# Edits to a minibinder against a Streptomyces GIY-YIG nuclease family protein

The target is a GIY-YIG nuclease family protein from Streptomyces, possibly a single domain of it.

Target sequence: MLNHIPAGPHEPLVYFLRNGNRVKIGYTTNLSNRVAALSLTLKFVDLTLPGGRDLETVMHRRFAAERLDGTEWFVHSRRLREFIASELAKPTPDGADDDELIREATQHVTETQFASASMLQRRMRISFARAQHLMVQLEQRGIVGPLTGRGSTRAVIGHRPVAV

Starting binder: MSKKEKMIKETLKDLEKELEEAKKNILSYATDEVKEYIIDKKFLGEYNLEEAFEYFLKNANDNAIYYGLKILDIIVEIEHLEKLLKEQ

Computed backbone of the complex, before any changes:
Amino acid sequence: MLNHIPAGPHEPLVYFLRNGNRVKIGYTTNLSNRVAALSLTLKFVDLTLPGGRDLETVMHRRFAAERLDGTEWFVHSRRLREFIASELAKPTPDGADDDELIREATQHVTETQFASASMLQRRMRISFARAQHLMVQLEQRGIVGPLTGRGSTRAVIGHRPVAV
Amino acid sequence: MSKKEKMIKETLKDLEKELEEAKKNILSYATDEVKEYIIDKKFLGEYNLEEAFEYFLKNANDNAIYYGLKILDIIVEIEHLEKLLKEQ
């Protein structure tokens, strides 16, 4: 699974691309070109899974009830959101990529002394769903505290730079 | 003006743009959801106003949480940065 969306050609990926209340589920070997062709941006890609047409077919079958007939667009239902969240919670086969993202996220949180999924999404150019997962990982590592009750924000735990 | 103050002001400009985009997305989401449902049902000859209203109420609550969290996150970050500027 790619935690960072590639800028050019790549091995086949099944992507979940959000547009309003709809999610496109497709596959591609150049995600950047596909998203641009739909006049969307990469920040609307909520999930990518390694795989091609066979995996796409499995996903289309799994979410058939959400499918808008005659299209590859699906209603952005609670069921689909929960599936995306569960996939993002799974350990990657290569944990080294997760460690690098966690290190980068830690740096952003420490430098800004602010922690939210929106901030990580903006600074790291990742999906909001991936940013929410990273926030959970930072909490597990003691870098941020629990949810504050305002959006997805959390308290920053750790050394704070001295203000000038 | 310090480097820190300059970075904060640039970030605030970016956040204001992102906030407007998120507001646009959440409005489109609610509107698109109902419009797409209605369009599909009319296309299939299955349109019913009560069903459309129930669909909107059920799905708007579920689907609005995502964009609502994003908007709240941006608002809280703006408040944080504005507080930092005042403490300079």

All structures and effects on binding described here are computational predictions rather than measurements.

## 1. E33P and E79Y

This mutant is expected to reduce affinity sharply, and it has no reliable modelled pose. In the parent, the starting binder, Glu33 in helix 2 hydrogen-bonds to target Asn21, and Glu79 in helix 4 forms a salt bridge with target Arg150. Proline cannot make that side-chain bond and tyrosine lacks the charge, so either edit could be responsible.

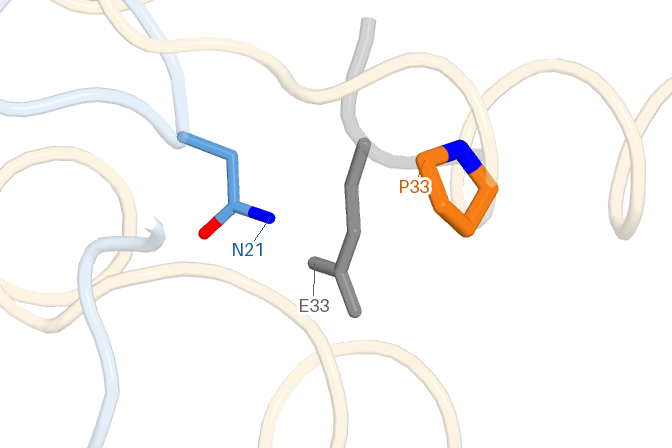
E33P overlaid on the parent's pose near target Asn21, with the old side chain gray, the new one orange and target residues blue. Throughout, dashed lines are the polar contacts of just the one model drawn; the discussion ignores those that don't recur across predictions.

## 2. D73A and E77Q

These helix 4 edits are predicted to destabilize the complex severely. The parent's Asp73 hydrogen-bonds to target Ser152 and the backbones of Ser118 and Ser152. Its Glu77 lies against target Phe114 and Met119 and pairs with Arg122. The mutant cannot be placed with confidence, plausibly because both carboxylates are gone.

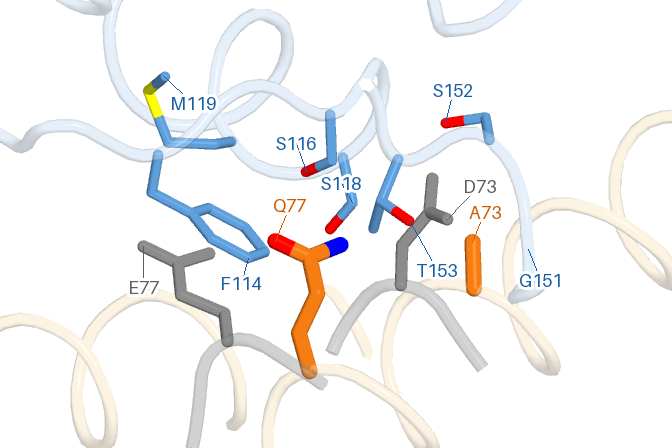
D73A and E77Q overlaid on the parent's pose, with target Phe114, Ser118, Met119 and Ser152.

## 3. F53N and N63S

The pair is predicted to improve binding and becomes the parent. In helix 3, Phe53 has no persistent target contact, whereas Asn53 hydrogen-bonds to the backbone of target Gly149. In helix 4, Ser63 gives up Asn63's bonds to target Arg81 and the His76 backbone, resting against Asn21 instead.

The pose shifts: binder Leu49 and Glu50 now meet target Arg150, while binder Tyr66 loses its hydrogen bond to target Arg18. Recruiting helix 3 may explain the gain, though neither edit is tested alone.

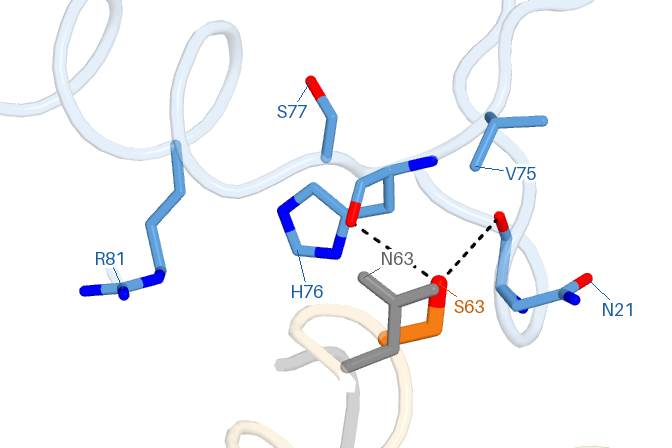
N63S with target Asn21, His76 and Arg81.

## 4. D73N and H80F

A much weaker binder is expected, with no dependable pose. The parent's Asp73 bonds to the backbone of target Ala117 and Ser118, at the start of a helix, and to Ser152. Exposed backbone amides at such a site generally favor a negative charge, which asparagine lacks. However, replacing binder His80, which sits against target Phe114, may also contribute.

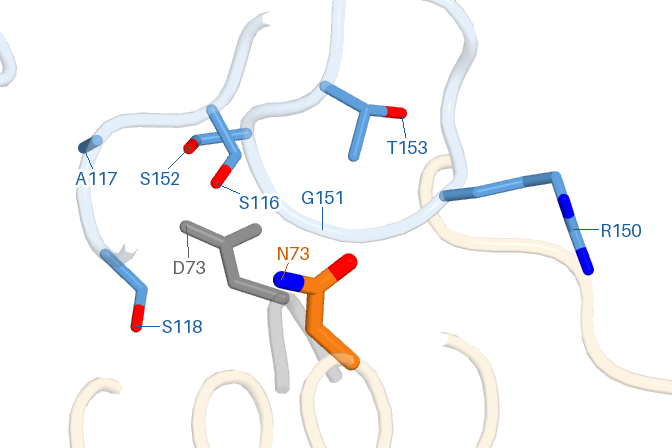
D73N overlaid on the parent's pose, with target Ser116, Ala117, Ser118 and Ser152.

## 5. N53Q and E77W

These edits are expected to hurt badly, and the binder's placement becomes uncertain. Tryptophan cannot reproduce Glu77's salt bridge with target Arg122 and may crowd Phe114 and Met119. The longer Gln53 could also misplace the amide that bonds to the target's Gly149 backbone.

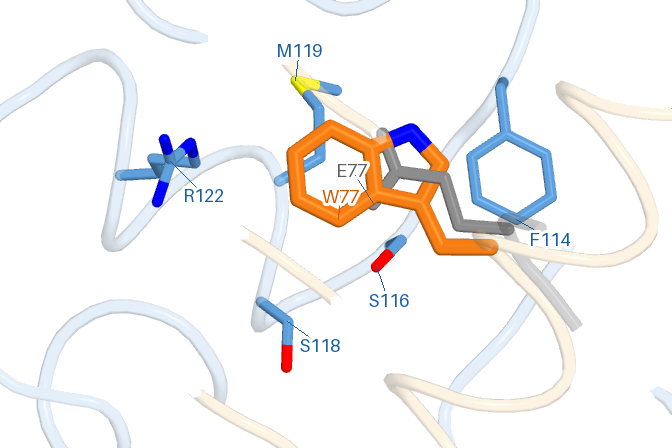
E77W with target Phe114, Met119 and Arg122.

## 6. K9L and S63D

This mutant is expected to enhance affinity, and both edits are carried forward. Asp63 keeps serine's contact with target Asn21 and adds a salt bridge to Arg18 and a hydrogen bond to His76. Position 9, in helix 1, has no lasting target contact as either residue. The new charge pair is the likelier explanation, although it is not isolated.

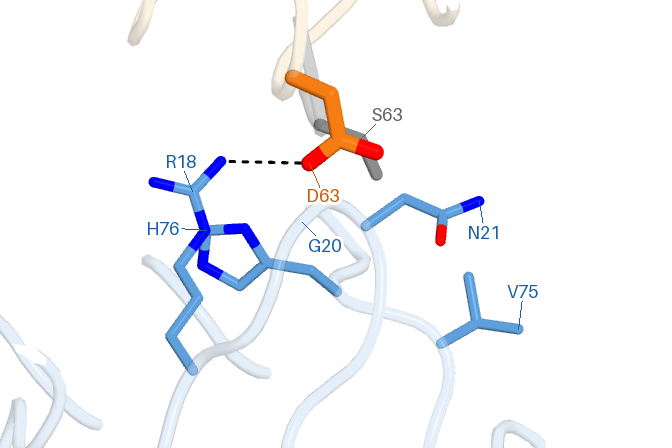
S63D with target Arg18, Asn21 and His76.

## 7. L49Y and L69T

Binding is predicted to be impaired. Tyr49 loses leucine's packing against target Arg150, while Thr69, in helix 4, retains target Phe128 and Gly151 and adds Ser152. Binder Glu50 and Asn53 also lose contacts with the target's Gly149–Gly151 loop. This loosening of helix 3 apparently outweighs new hydrogen bonds from binder Tyr29 to the target's Gly20 and Asn21 backbone, and from the binder's Asp62 backbone to target Arg81.

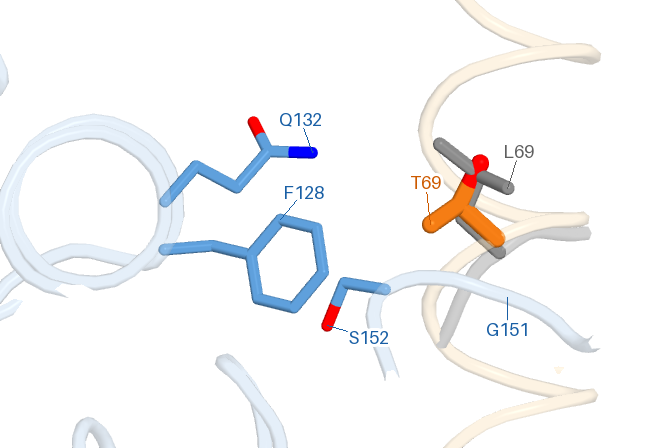
L69T with target Phe128, Gly151 and Ser152.

## 8. T11Q and H80L

The mutant is predicted to destabilize the complex. Leu80 still lies against target Phe114 but cannot make the hydrogen bond that His80 now forms with the target's Thr112 backbone, a plausible cause. Position 11, in helix 1, only grazes the target, at Arg122 before and Arg123 after. A new salt bridge between binder Glu18 and target Arg122 does not make up the difference.

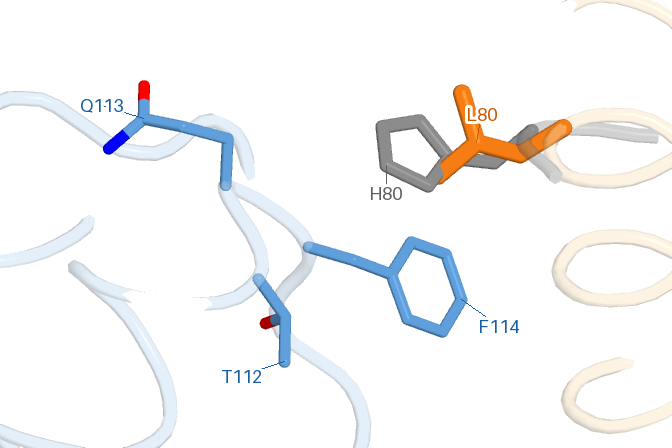
H80L with target Thr112, Gln113 and Phe114.

## 9. L49F and E77I

A large drop in affinity is expected, and no convincing pose emerges. Isoleucine might suit target Phe114 and Met119, but it removes Glu77's salt bridge to Arg122. Phe49 may also fit against target Arg150 less well than leucine. All three replacements of Glu77 accompany severe predicted losses, suggesting that its charge matters, though each comes with a second edit.

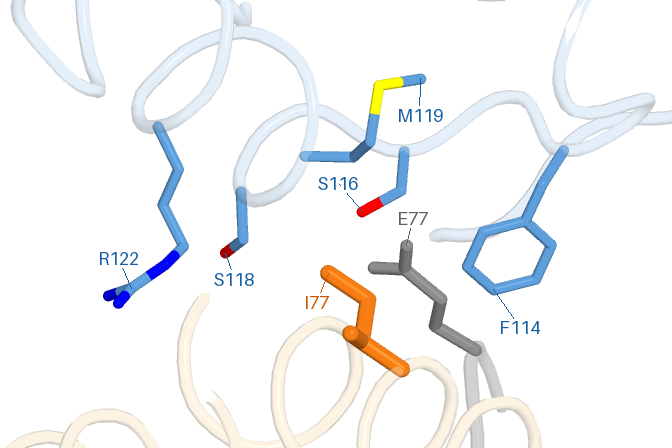
E77I with target Phe114, Met119 and Arg122.

## 10. Y66L and Y67F

These neighboring helix 4 edits are predicted to impair binding greatly. Tyr66 spans target Arg18 and Phe128, whereas Leu66 reaches only Phe128. Tyr67's faint contact with target Gly20 disappears in Phe67. Binder Tyr29 also loses target Asn21, and binder Leu49 and Glu50 lose target Arg150. The broad ring at position 66 may help seat the whole binder, though a role for the Tyr67 hydroxyl cannot be excluded.

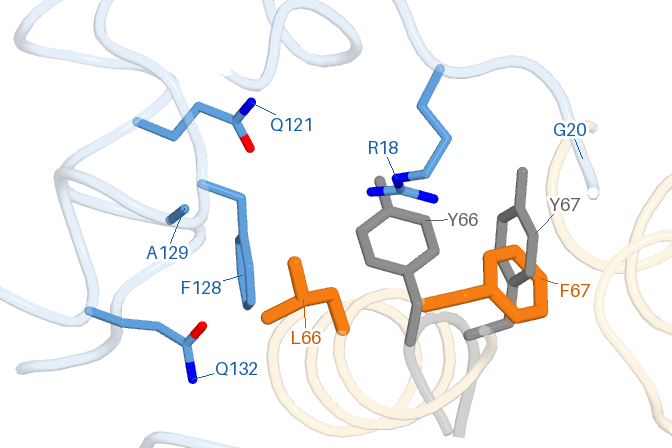
Y66L and Y67F with target Arg18, Gly20 and Phe128.

## 11. D63Q and L69M

This mutant is expected to be a weaker binder. Gln63 touches target Gly20 in place of aspartate's interactions with Arg18, Asn21 and His76. Met69 preserves leucine's contacts with target Phe128 and Gly151 and adds Ser152. Helix 3 loses packing against target Gly149 and Arg150, while new contacts form with target Lys43 and Phe44. Losing the Asp63 salt bridge is the more evident explanation.

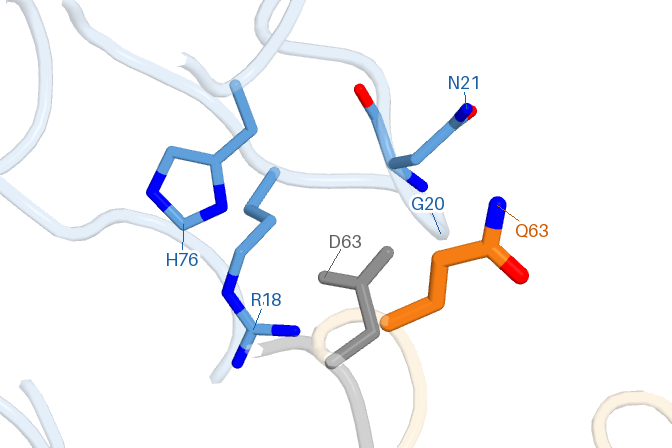
D63Q with target Arg18, Gly20, Asn21 and His76.

## 12. A52M, I65L, L69M and V76A

Together these edits are predicted to stabilize the complex, giving a new parent. Positions 52 (helix 3) and 65 (helix 4) make no consistent target contact before or after, and Met69 matches leucine's packing on target Phe128 and Gly151. Ala76, in helix 4, keeps target Phe114 but loses valine's contacts with Arg150 and Thr153. Binder Asp62 also loses a bond to the target's Arg78 backbone. The contacts do not explain the improvement.

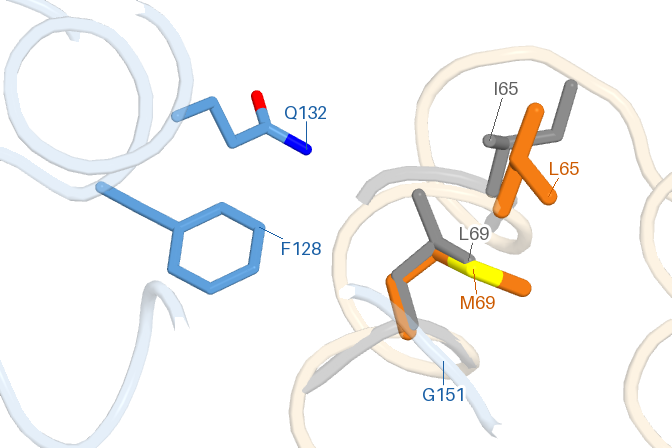
L69M and I65L with target Phe128, Gln132 and Gly151.

## 13. Y29N and N53R

The pair is expected to reduce affinity. Tyr29, in helix 1, rests on target Gly20 and Asn21, contacts that the smaller asparagine gives up. Arg53 retains Asn53's packing on target Gly149 and its bond to the Gly151 backbone, and also packs against Gly151. The lost ring is a plausible cause, although a positive charge near target Arg150 could also be costly.

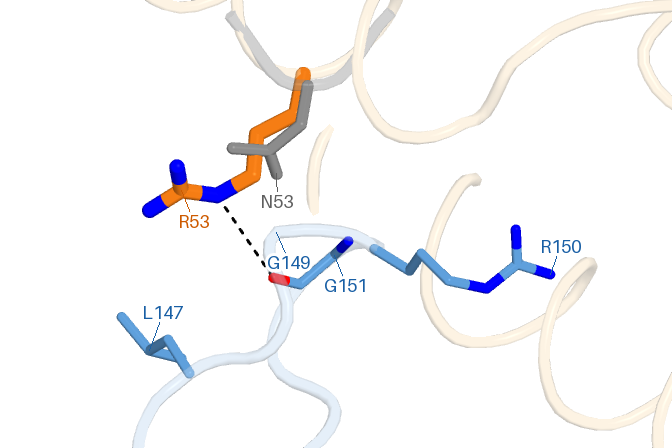
N53R with target Gly149, Arg150 and Gly151.

## 14. N53K, D63N, M69A and H80T

This combination is predicted to destabilize the complex greatly, leaving the pose unresolved. Asn63 lacks the charge that pairs with target Arg18, and Ala69 offers little surface to target Phe128 and Gly151. Lys53 and Thr80 replace residues that bond to the target backbone at Gly151 and Thr112, respectively. Their individual effects cannot be separated.

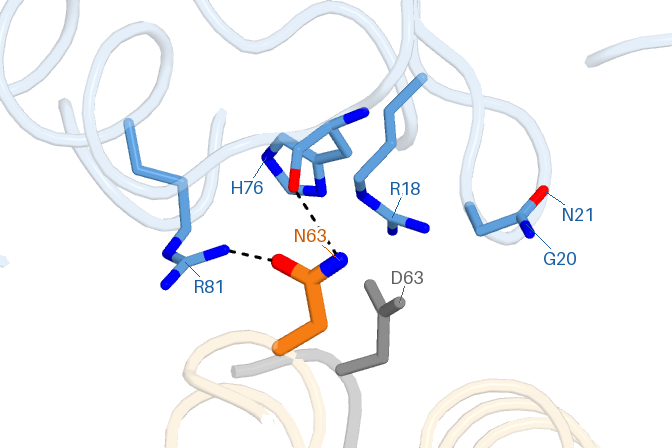
D63N with target Arg18, Asn21 and His76.

## 15. E50Y, N53L, D62E and Y66Q

These edits are expected to hurt binding. Tyr50 replaces a salt bridge to target Arg150 with a hydrogen bond, Leu53 leaves the target's Gly149–Gly151 loop, and binder Leu49 loses target Arg150. In helix 4, Glu62 preserves the salt bridge to target Arg81, Gln66 keeps target Phe128 and trades packing for a hydrogen bond at Arg18, and Met69 gains target Ser152. The weakened helix 3 contacts may account for the loss.

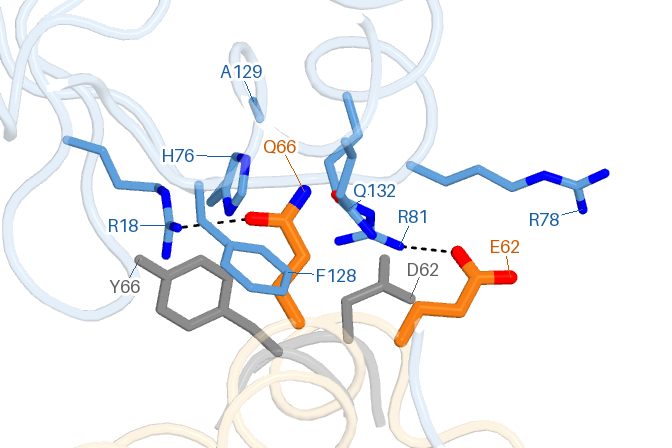
Y66Q and D62E with target Arg18, Arg81 and Phe128.

## The final design

Mutant 12 is the best design overall. It has a confidently modelled interface and is predicted to bind far better than the starting binder, from which it differs by K9L, A52M, F53N, N63D, I65L, L69M and V76A.

Final sequence: MSKKEKMILETLKDLEKELEEAKKNILSYATDEVKEYIIDKKFLGEYNLEEMNEYFLKNANDDALYYGMKILDIIAEIEHLEKLLKEQ

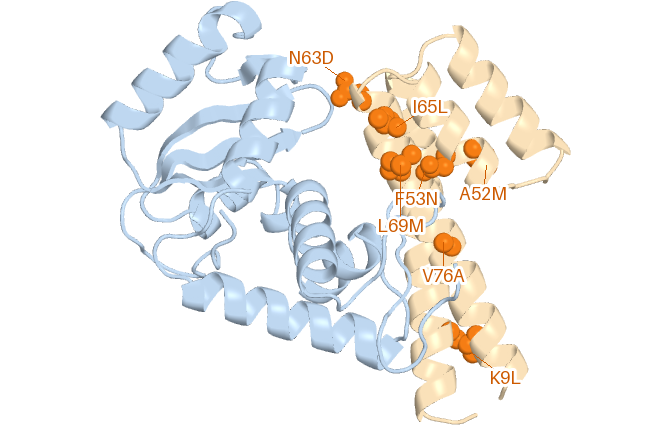
The final complex, with the target pale blue, the binder pale orange and side chains that differ from the start as orange spheres.

## What the predictions favor

Because every mutant combines edits, preferences at single positions are inferences. Binder helix 4 carries most of the interface, and the predictions favor acidic side chains along it. Asp62, Asp63, Glu77 and Glu79 pair with target Arg81, Arg18, Arg122 and Arg150, respectively, while Asp73 bonds to target Ser118 and Ser152.

Between these, the binder appears to need a tyrosine at 66 across target Arg18 and Phe128, and leucine or methionine at 69 against Phe128 and Gly151. Binder Lys70 bonds to target Gln121, and binder Leu72 covers target Gly151. Alanine suffices at binder position 76 beside target Phe114, and histidine at 80 combines packing there with a bond to the Thr112 backbone.

Flanking support comes from binder Leu49, Glu50 and a hydrogen-bonding Asn53 on the target's Gly149–Gly151 loop, and from binder Tyr29 on target Gly20 and Asn21.

The predictions argue most strongly against removing the charge at binder position 73 or 77. They also disfavor neutralizing Asp63, placing an aromatic ring at 49, shrinking Tyr29 or Tyr66, and replacing His80 with a purely hydrophobic side chain.